Fitting a minibinder to a Xanthomonas lipocalin-like protein

The surface we are covering belongs to a lipocalin-like domain-containing protein from Xanthomonas. It runs from a helix bearing methionine and phenylalanine, across loops with a tryptophan and several charged residues, to a group of strands and a cysteine-bearing loop.

Here is the target: MHSAQENSMMKKPPLEGVWSLISYVARSTSGEESLPFGEEPMGRLIYTPTGHVSATLCRMPRHLVASDEKSMRMDAEFHMTSDWFDAYAGIYEIDVAANQVVHRVALSSRPNMIGTDQIRYFNFENNDHLVLSTPPILSCGHELVLKLVWWRLA

And here is our 92-residue starting binder: SKEEYEKKLKEEAAKKLYDFIKKEFPKEKKVTYEDVKGFVEEIKDIEDVEKFIELLEEGNPELILKFMSYLMKKNGLIFIYKDRLEKELRKR

Modelled complex:
Amino acid sequence: MHSAQENSMMKKPPLEGVWSLISYVARSTSGEESLPFGEEPMGRLIYTPTGHVSATLCRMPRHLVASDEKSMRMDAEFHMTSDWFDAYAGIYEIDVAANQVVHRVALSSRPNMIGTDQIRYFNFENNDHLVLSTPPILSCGHELVLKLVWWRLA
Amino acid sequence: SKEEYEKKLKEEAAKKLYDFIKKEFPKEKKVTYEDVKGFVEEIKDIEDVEKFIELLEEGNPELILKFMSYLMKKNGLIFIYKDRLEKELRKR
């Protein structure tokens, strides 16, 4: 009989894993929806067992090759690509009772996010299907909730 | 004053953007002037407002929507109707 048996079914932290972005939707309180990263968003979200989070997101390019010289100069002048790209990393802290994770942002493609705490509510539809949503945010006169659906890669 | 200049410029940009949307996207019924004003008021850099007015006067829809994406990214904004307008333009 095994007297000091290790639990080989060690329970992962709820969010640990590598996640691929499936959808990214902004919804207003009036029911209007938009797709900030288009119909084919791409993203990778990593939660490590040691409390680190890393996220990258972009819109899949569906642009015409820009042969218009004016459009290309605008890209260069304003440091644009034709698509949104976001990245950030930091540490995370989970409150399981509240179904909440806080991302404490240490670095970001958006400098104003550095040093902020970003609240997300999490919900699992199954072990491989994670939904993260934000509290309401105010943007351009609309109160919006951002909802991202992630699928587990590992 | 600087404050009066900036206020007038943003009012001009909002009017021009609203007129552009109604002219170029006549089937888009849900965008109000207040939505457009809310977007323009959040632009922090007045030089960006000046450039935006220039683009709106030139009237190229692709460049106008492209610059709106730049403004949204730079100022951390979501204009909830933007992707719908983009889709409509690409159908043409």

Nothing here is a binding measurement: structures and effects alike come from a structure prediction model. Each variant makes several swaps at once in the working design, the best so far, so no single swap can claim an outcome.

We begin with lysine 66 to tyrosine, lysine 73 to tyrosine, glycine 76 to tyrosine and isoleucine 80 to threonine on the binder: predicted binding falls far below the starting design's. In the binder's fourth helix, Lys66 had paired with the target's Asp75, and Lys73 had rested on its Trp84. In the following loop, Ile80 had met the target's Glu32 and His142. The variant has no reliable placement, so we cannot trace the cause.

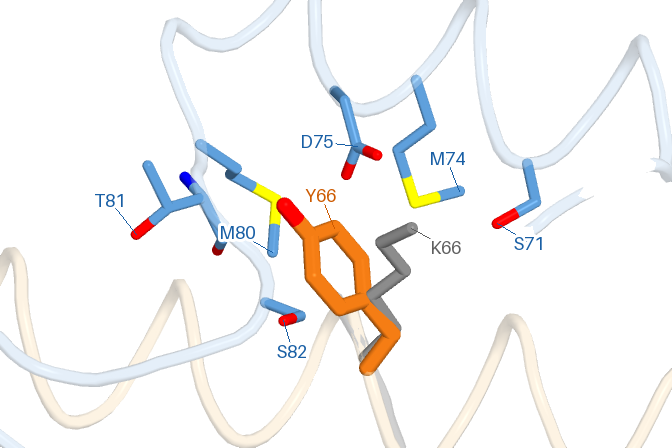
Lysine 66 to tyrosine, overlaid on the earlier pose near the target's Ser71, Met74 and Asp75, with the old side chain gray, the new orange and target residues blue. Each close-up shows one of several predicted models, with close polar atoms joined by dashes; the description keeps to bonds found in a majority of the models.

If the binder is given phenylalanine 67 to methionine, isoleucine 78 to valine and glutamate 86 to phenylalanine, it is expected to bind much worse. Phe67 had lain against the target's Met74 and Phe78, loop residue Ile78 against its Ala26, Leu144 and Leu146, and Glu86, in the fifth helix, had paired with its Arg59. Smaller hydrophobic groups and a lost charge could all cost something, but again the placement is uncertain.

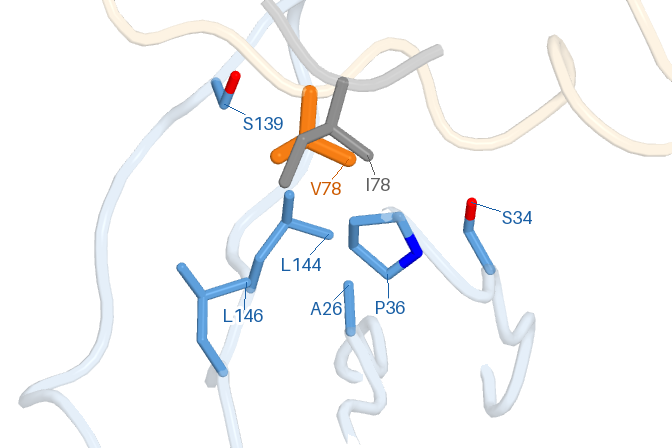
Isoleucine 78 to valine, near the target's Ala26, Leu144 and Leu146.

Next to the working design, the variant with lysine 66 to glutamate, serine 69 to leucine, glycine 76 to aspartate and leucine 77 to methionine is predicted to bind better. Glu66 gives up the target's Asp75 and lies against its Lys70 and Met74. Leu69 reaches the target's Arg59 and Trp84, which serine hardly approached. In the loop, Asp76 forms a salt bridge with the target's Arg110, while Met77 stays on its Cys140. Added packing and charge pairing plausibly help. All four swaps carry forward.

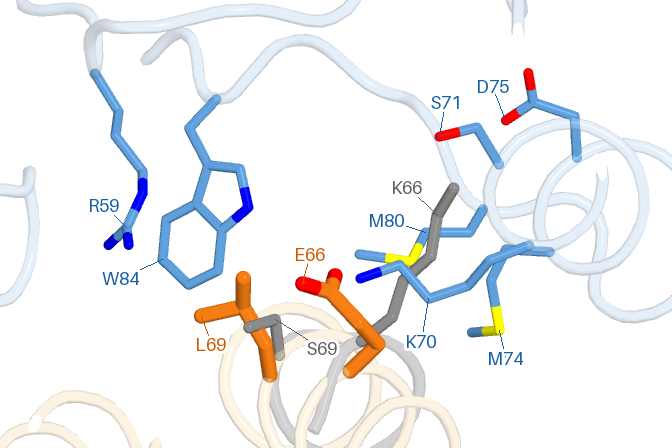
Lysine 66 to glutamate and serine 69 to leucine, with the target's Arg59, Lys70, Met74 and Trp84.

Now leucine 55 to tyrosine, isoleucine 80 to valine and arginine 84 to tyrosine on the binder: modelled binding goes down. In the third helix, Tyr55 only grazes the target's Phe78, where leucine had packed. The shorter Val80 loses the target's Ala26, Glu33 and Ser34, and in the fifth helix, uncharged Tyr84 cannot keep the salt bridge to its Glu32.

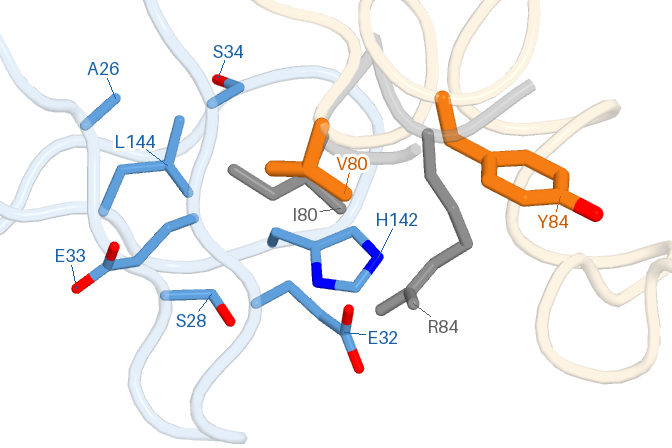
Isoleucine 80 to valine and arginine 84 to tyrosine, near the target's Ala26, Glu32 and His142.

Give the binder glutamate 42 to lysine, leucine 69 to glutamine and isoleucine 80 to valine, and it is predicted to bind worse. Glu42, in the second helix, had hydrogen-bonded to the backbone of the target's Cys140; lysine finds no lasting partner. Gln69 trades packing on the target's Arg59 and Trp84 for a bond to its Pro36 backbone. Val80 sheds the same contacts as before, suggesting that isoleucine's extra carbon is useful.

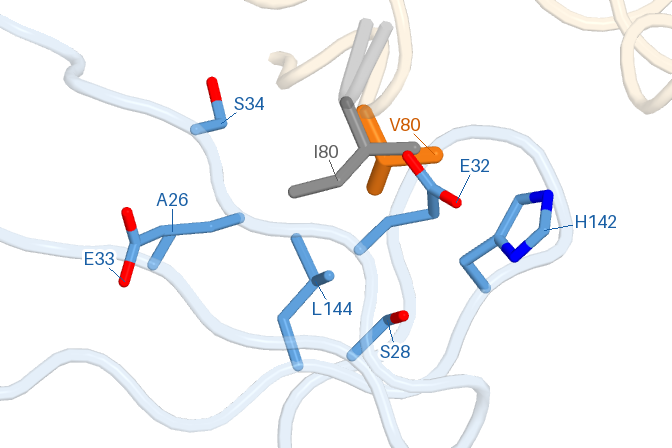
Isoleucine 80 to valine, beside the target's Ala26, Glu33 and Ser34.

Against the working design, the variant with glycine 38 to asparagine, phenylalanine 67 to tyrosine and lysine 73 to tyrosine is expected to bind better. Asn38 gives the second helix a side chain to lay on the target's Cys140 and Gly141. Tyr67 moves from the target's Met74 to its Phe78. Tyr73 keeps the target's Trp84 and adds a backbone hydrogen bond to its Arg110. That same tyrosine was in our first variant, so a swap's company seems to matter. We keep all three.

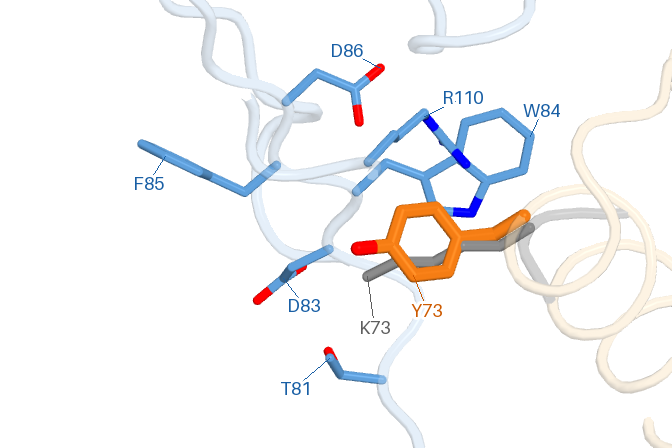
Lysine 73 to tyrosine, with the target's Trp84 and Arg110.

Leucine 69 to valine, tyrosine 73 to leucine, phenylalanine 79 to asparagine and glutamate 86 to leucine on the binder: computed binding drops sharply. Leu69 and Tyr73 had both touched the target's Trp84, while loop residue Phe79 and Glu86 were only marginally involved. Shrinking both tryptophan partners may hurt, but there is no dependable pose to check.

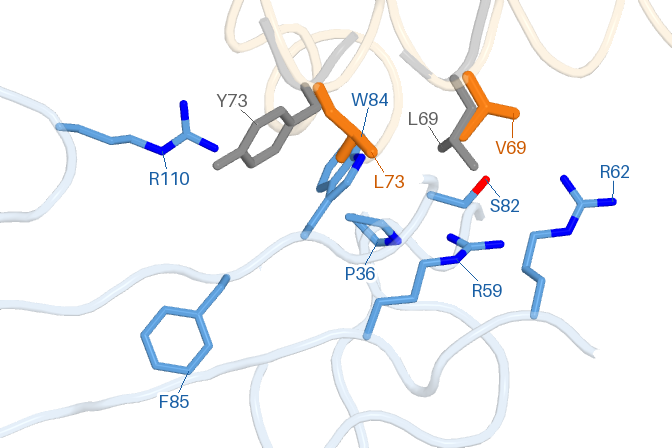
Tyrosine 73 to leucine and leucine 69 to valine, overlaid on the earlier pose near the target's Arg59, Trp84 and Arg110.

If the binder gets phenylalanine 52 to leucine, leucine 65 to phenylalanine and leucine 69 to methionine, it is predicted to bind better. Positions 52 and 65, in the third and fourth helices, have no persistent target contact before or after. Met69 keeps the target's Trp84 but leaves its Arg59, and the binder's Phe79 settles onto the target's Cys140. The contacts do little to explain the gain; internal repacking might. These swaps join the working design.

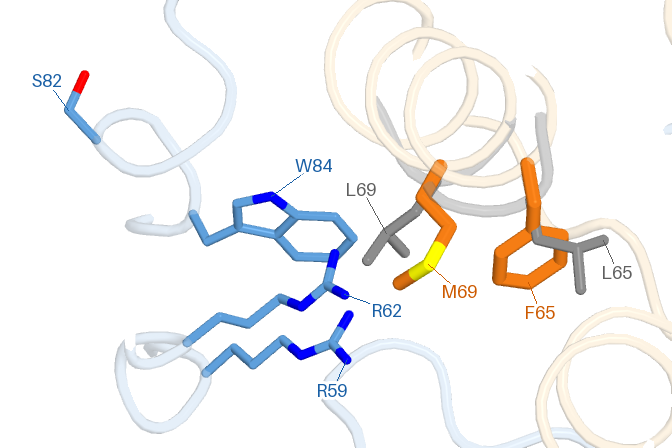
Leucine 69 to methionine and leucine 65 to phenylalanine, with the target's Arg59 and Trp84.

Compared with that design, the variant with aspartate 35 to asparagine, tyrosine 73 to leucine and isoleucine 78 to threonine is predicted to bind far worse. In the second helix, Asn35 loses aspartate's hydrogen bond to the target's His142. Leu73 still touches the target's Trp84 and Arg110, but the bonds to its Phe85 backbone and Arg110 disappear. Thr78 keeps its backbone bond to the target's Ser139 yet loses Ala26, Pro36 and Leu146, probably being too small and polar for that hydrophobic patch.

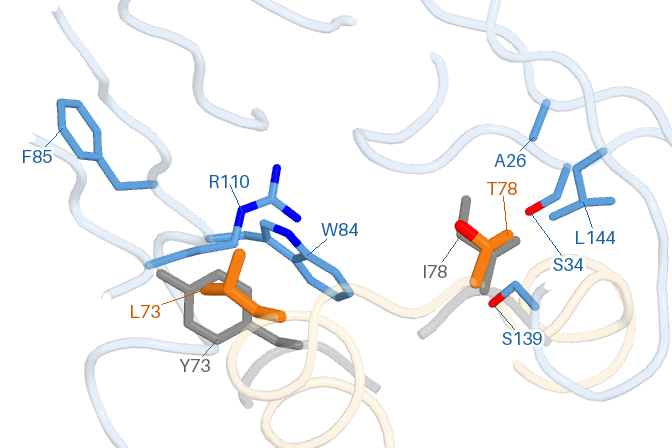
Tyrosine 73 to leucine and isoleucine 78 to threonine, with the target's Trp84, Arg110, Ser139 and Leu144.

Glutamate 42 to aspartate, tyrosine 73 to aspartate and lysine 82 to arginine on the binder: predicted binding goes up. Asp42 retains the bond to the target's Cys140 backbone, with less packing. Asp73 accepts hydrogen bonds from the backbone of the target's Asp83 and Trp84 and adds a salt bridge to its Arg110, which tyrosine could not offer. In the fifth helix, Arg82 extends lysine's hold on the target's Leu35 backbone to Pro36, despite approaching the like-charged Arg59. All three are retained.

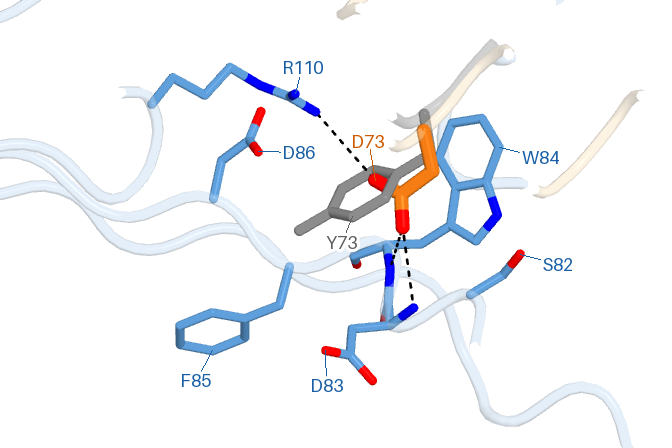
Tyrosine 73 to aspartate, among the target's Asp83, Trp84 and Arg110.

With lysine 51 to phenylalanine, leucine 63 to tyrosine, tyrosine 81 to glycine and arginine 84 to lysine, the binder is expected to bind worse. Lys51 and Leu63, on the third and fourth helices, had both met the target's Phe78; Tyr81 and Arg84 had engaged its Glu32. None of the replacements holds a stable contact, even the lysine that preserves the charge.

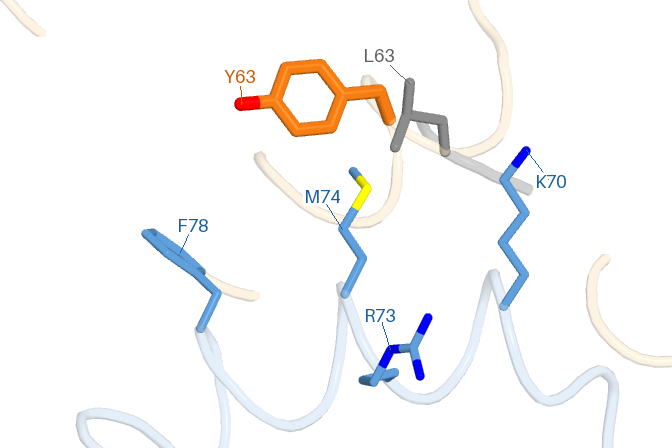
Leucine 63 to tyrosine, near the target's Arg73, Met74 and Phe78.

Next to the working design, the variant with leucine 63 to aspartate, aspartate 73 to glutamate and aspartate 76 to glutamate is computed to bind worse. Asp63 abandons the target's Arg73, Met74 and Phe78, a largely nonpolar seat for a charge. Glu73 keeps the bonds to the target's Asp83 and Trp84 backbone, but neither glutamate keeps its salt bridge to the target's Arg110. Length seems to matter alongside charge.

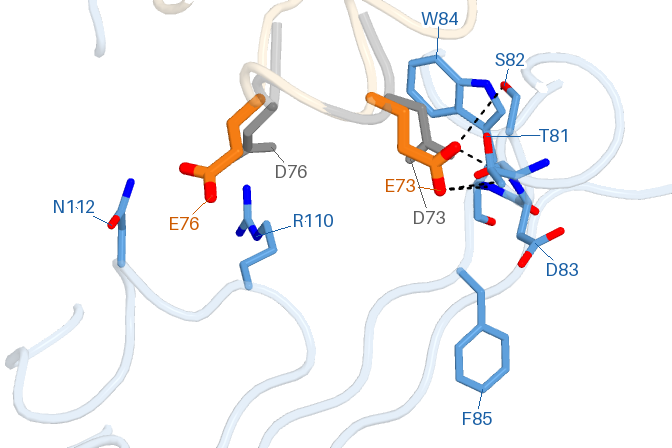
Aspartate 73 to glutamate and aspartate 76 to glutamate, around the target's Ser82, Trp84 and Arg110.

Methionine 77 to isoleucine, isoleucine 78 to proline and arginine 82 to leucine on the binder: expected binding is far lower. Met77 had covered the target's Cys140. Proline lacks an amide hydrogen, which could disrupt the backbone bond to the target's Ser139, and leucine cannot supply arginine's bonds to its Leu35 and Pro36. With no trustworthy pose, this remains inference.

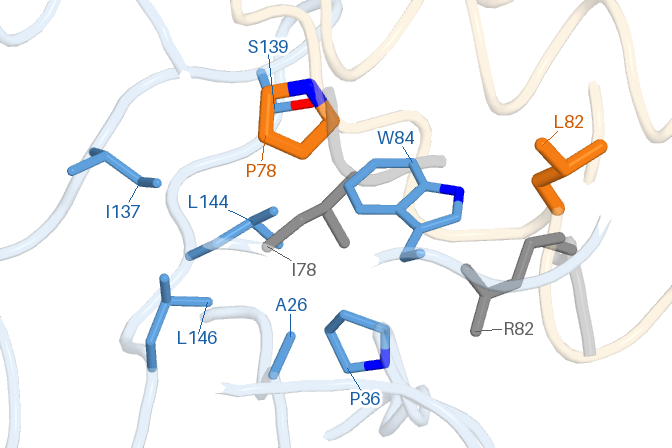
Isoleucine 78 to proline and arginine 82 to leucine, near the target's Pro36, Ser139 and Leu144.

If the binder receives phenylalanine 39 to asparagine, glutamate 66 to lysine and arginine 82 to phenylalanine, it is predicted to bind much worse. Asn39, in the second helix, still touches the target's Cys140. Glu66 had by now paired with the target's Arg62 and packed on its Val65 and Met74; lysine turns back to its Ser71 and Asp75. Phe82 loses the bonds to the target's backbone and gains nothing steady.

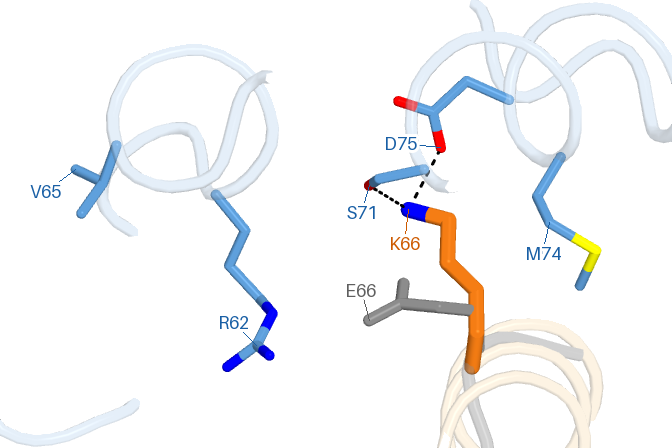
Glutamate 66 to lysine, with the target's Arg62, Ser71 and Asp75.

Relative to the working design, the variant with phenylalanine 39 to methionine, glutamate 62 to isoleucine, aspartate 83 to glutamate and glutamate 86 to leucine is predicted to bind far worse. Met39 stays on the target's Cys140, but Ile62, in the fourth helix, leaves its Lys70. In the fifth, Glu83 loses the bond to the target's Leu35 backbone, and Leu86 loses the bridge to its Arg59. The binder shifts position, perhaps for want of these polar anchors.

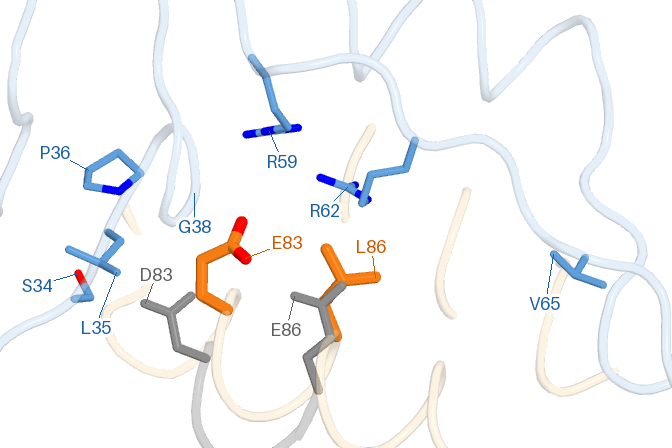
Aspartate 83 to glutamate and glutamate 86 to leucine, near the target's Leu35, Gly38 and Arg59.

Glutamate 62 to lysine, leucine 63 to isoleucine and isoleucine 78 to tyrosine on the binder: modelled binding falls steeply. Lys62 leaves the target's like-charged Lys70, and Ile63 merely brushes its Met74 and Phe78. Tyr78 loses the target's Ala26 but keeps its other partners and adds Ile137, so the damage may lie in the fourth helix.

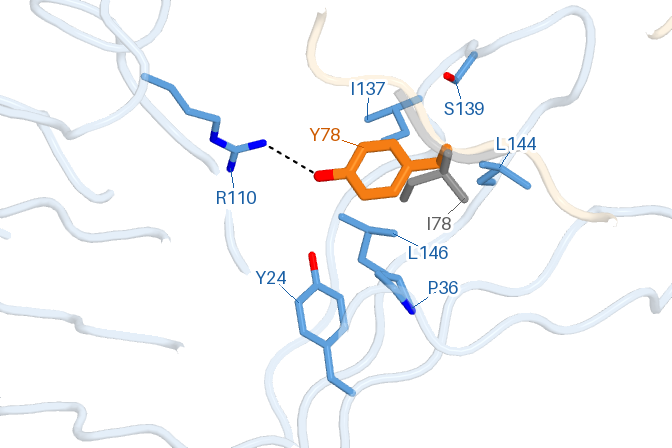
Isoleucine 78 to tyrosine, among the target's Pro36, Ile137, Leu144 and Leu146.

Give the binder glutamate 66 to asparagine, aspartate 73 to tyrosine and isoleucine 78 to histidine, and it is expected to bind worse. Asn66 exchanges the bridge to the target's Arg62 for packing on its Met80. Tyr73 still hydrogen-bonds to the target but forfeits the salt bridge to its Arg110, and His78 loses its Ala26. Removing acids that face arginines is a plausible cost.

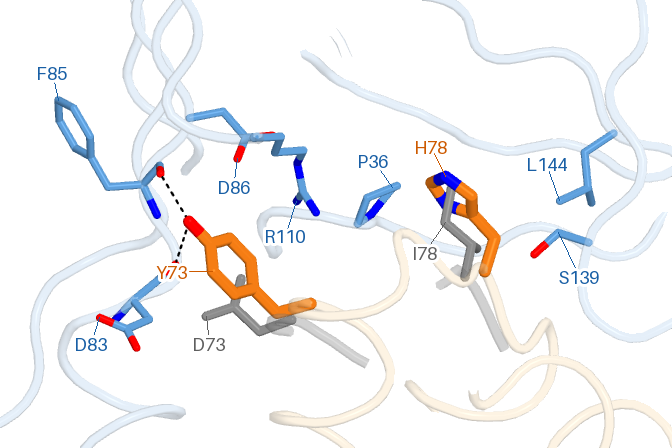
Isoleucine 78 to histidine and aspartate 73 to tyrosine, with the target's Pro36, Arg110 and Leu144.

The best design overall is therefore the one completed by Asp42, Asp73 and Arg82. It is predicted to bind far better than the start, with a confidently modelled interface.

Its sequence is: SKEEYEKKLKEEAAKKLYDFIKKEFPKEKKVTYEDVKNFVEDIKDIEDVEKLIELLEEGNPELIFEYMMYLMDKNDMIFIYRDRLEKELRKR

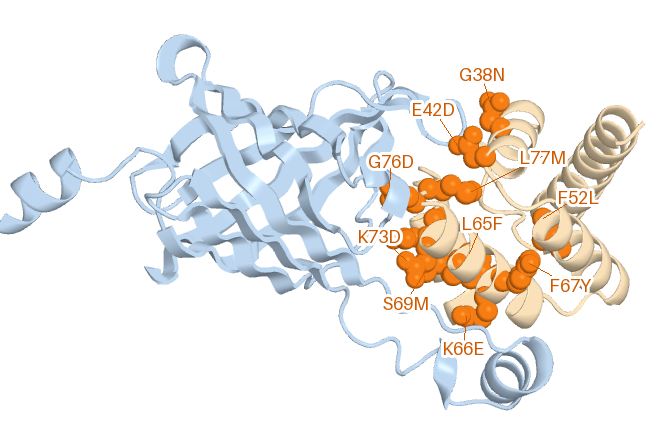
The final complex, with the target pale blue, the binder pale orange and side chains that differ from the start as orange spheres.

So what does this target want? Remembering that no swap was tested alone, the predictions favor acids facing its arginines: short aspartates at binder positions 73 and 76 for Arg110, and glutamates at 66 and 86 for Arg62 and Arg59. They favor isoleucines at binder positions 78 and 80 against the target's strands, leucines at 55 and 63 against its Phe78, and methionine or leucine at 69 against its Trp84.

They also favor polar anchors around these patches: the binder's Asp35 and Asp42 on the target's His142 and Cys140, its Arg82 and Asp83 on the target's Leu35 backbone, and its Arg84 on the target's Glu32. The changes to avoid, on these predictions, are replacing either isoleucine or Leu63, lengthening the aspartates, and putting hydrophobic side chains at binder positions 82 or 86. Even conservative swaps can lose contacts here, so match length and shape as well as chemistry.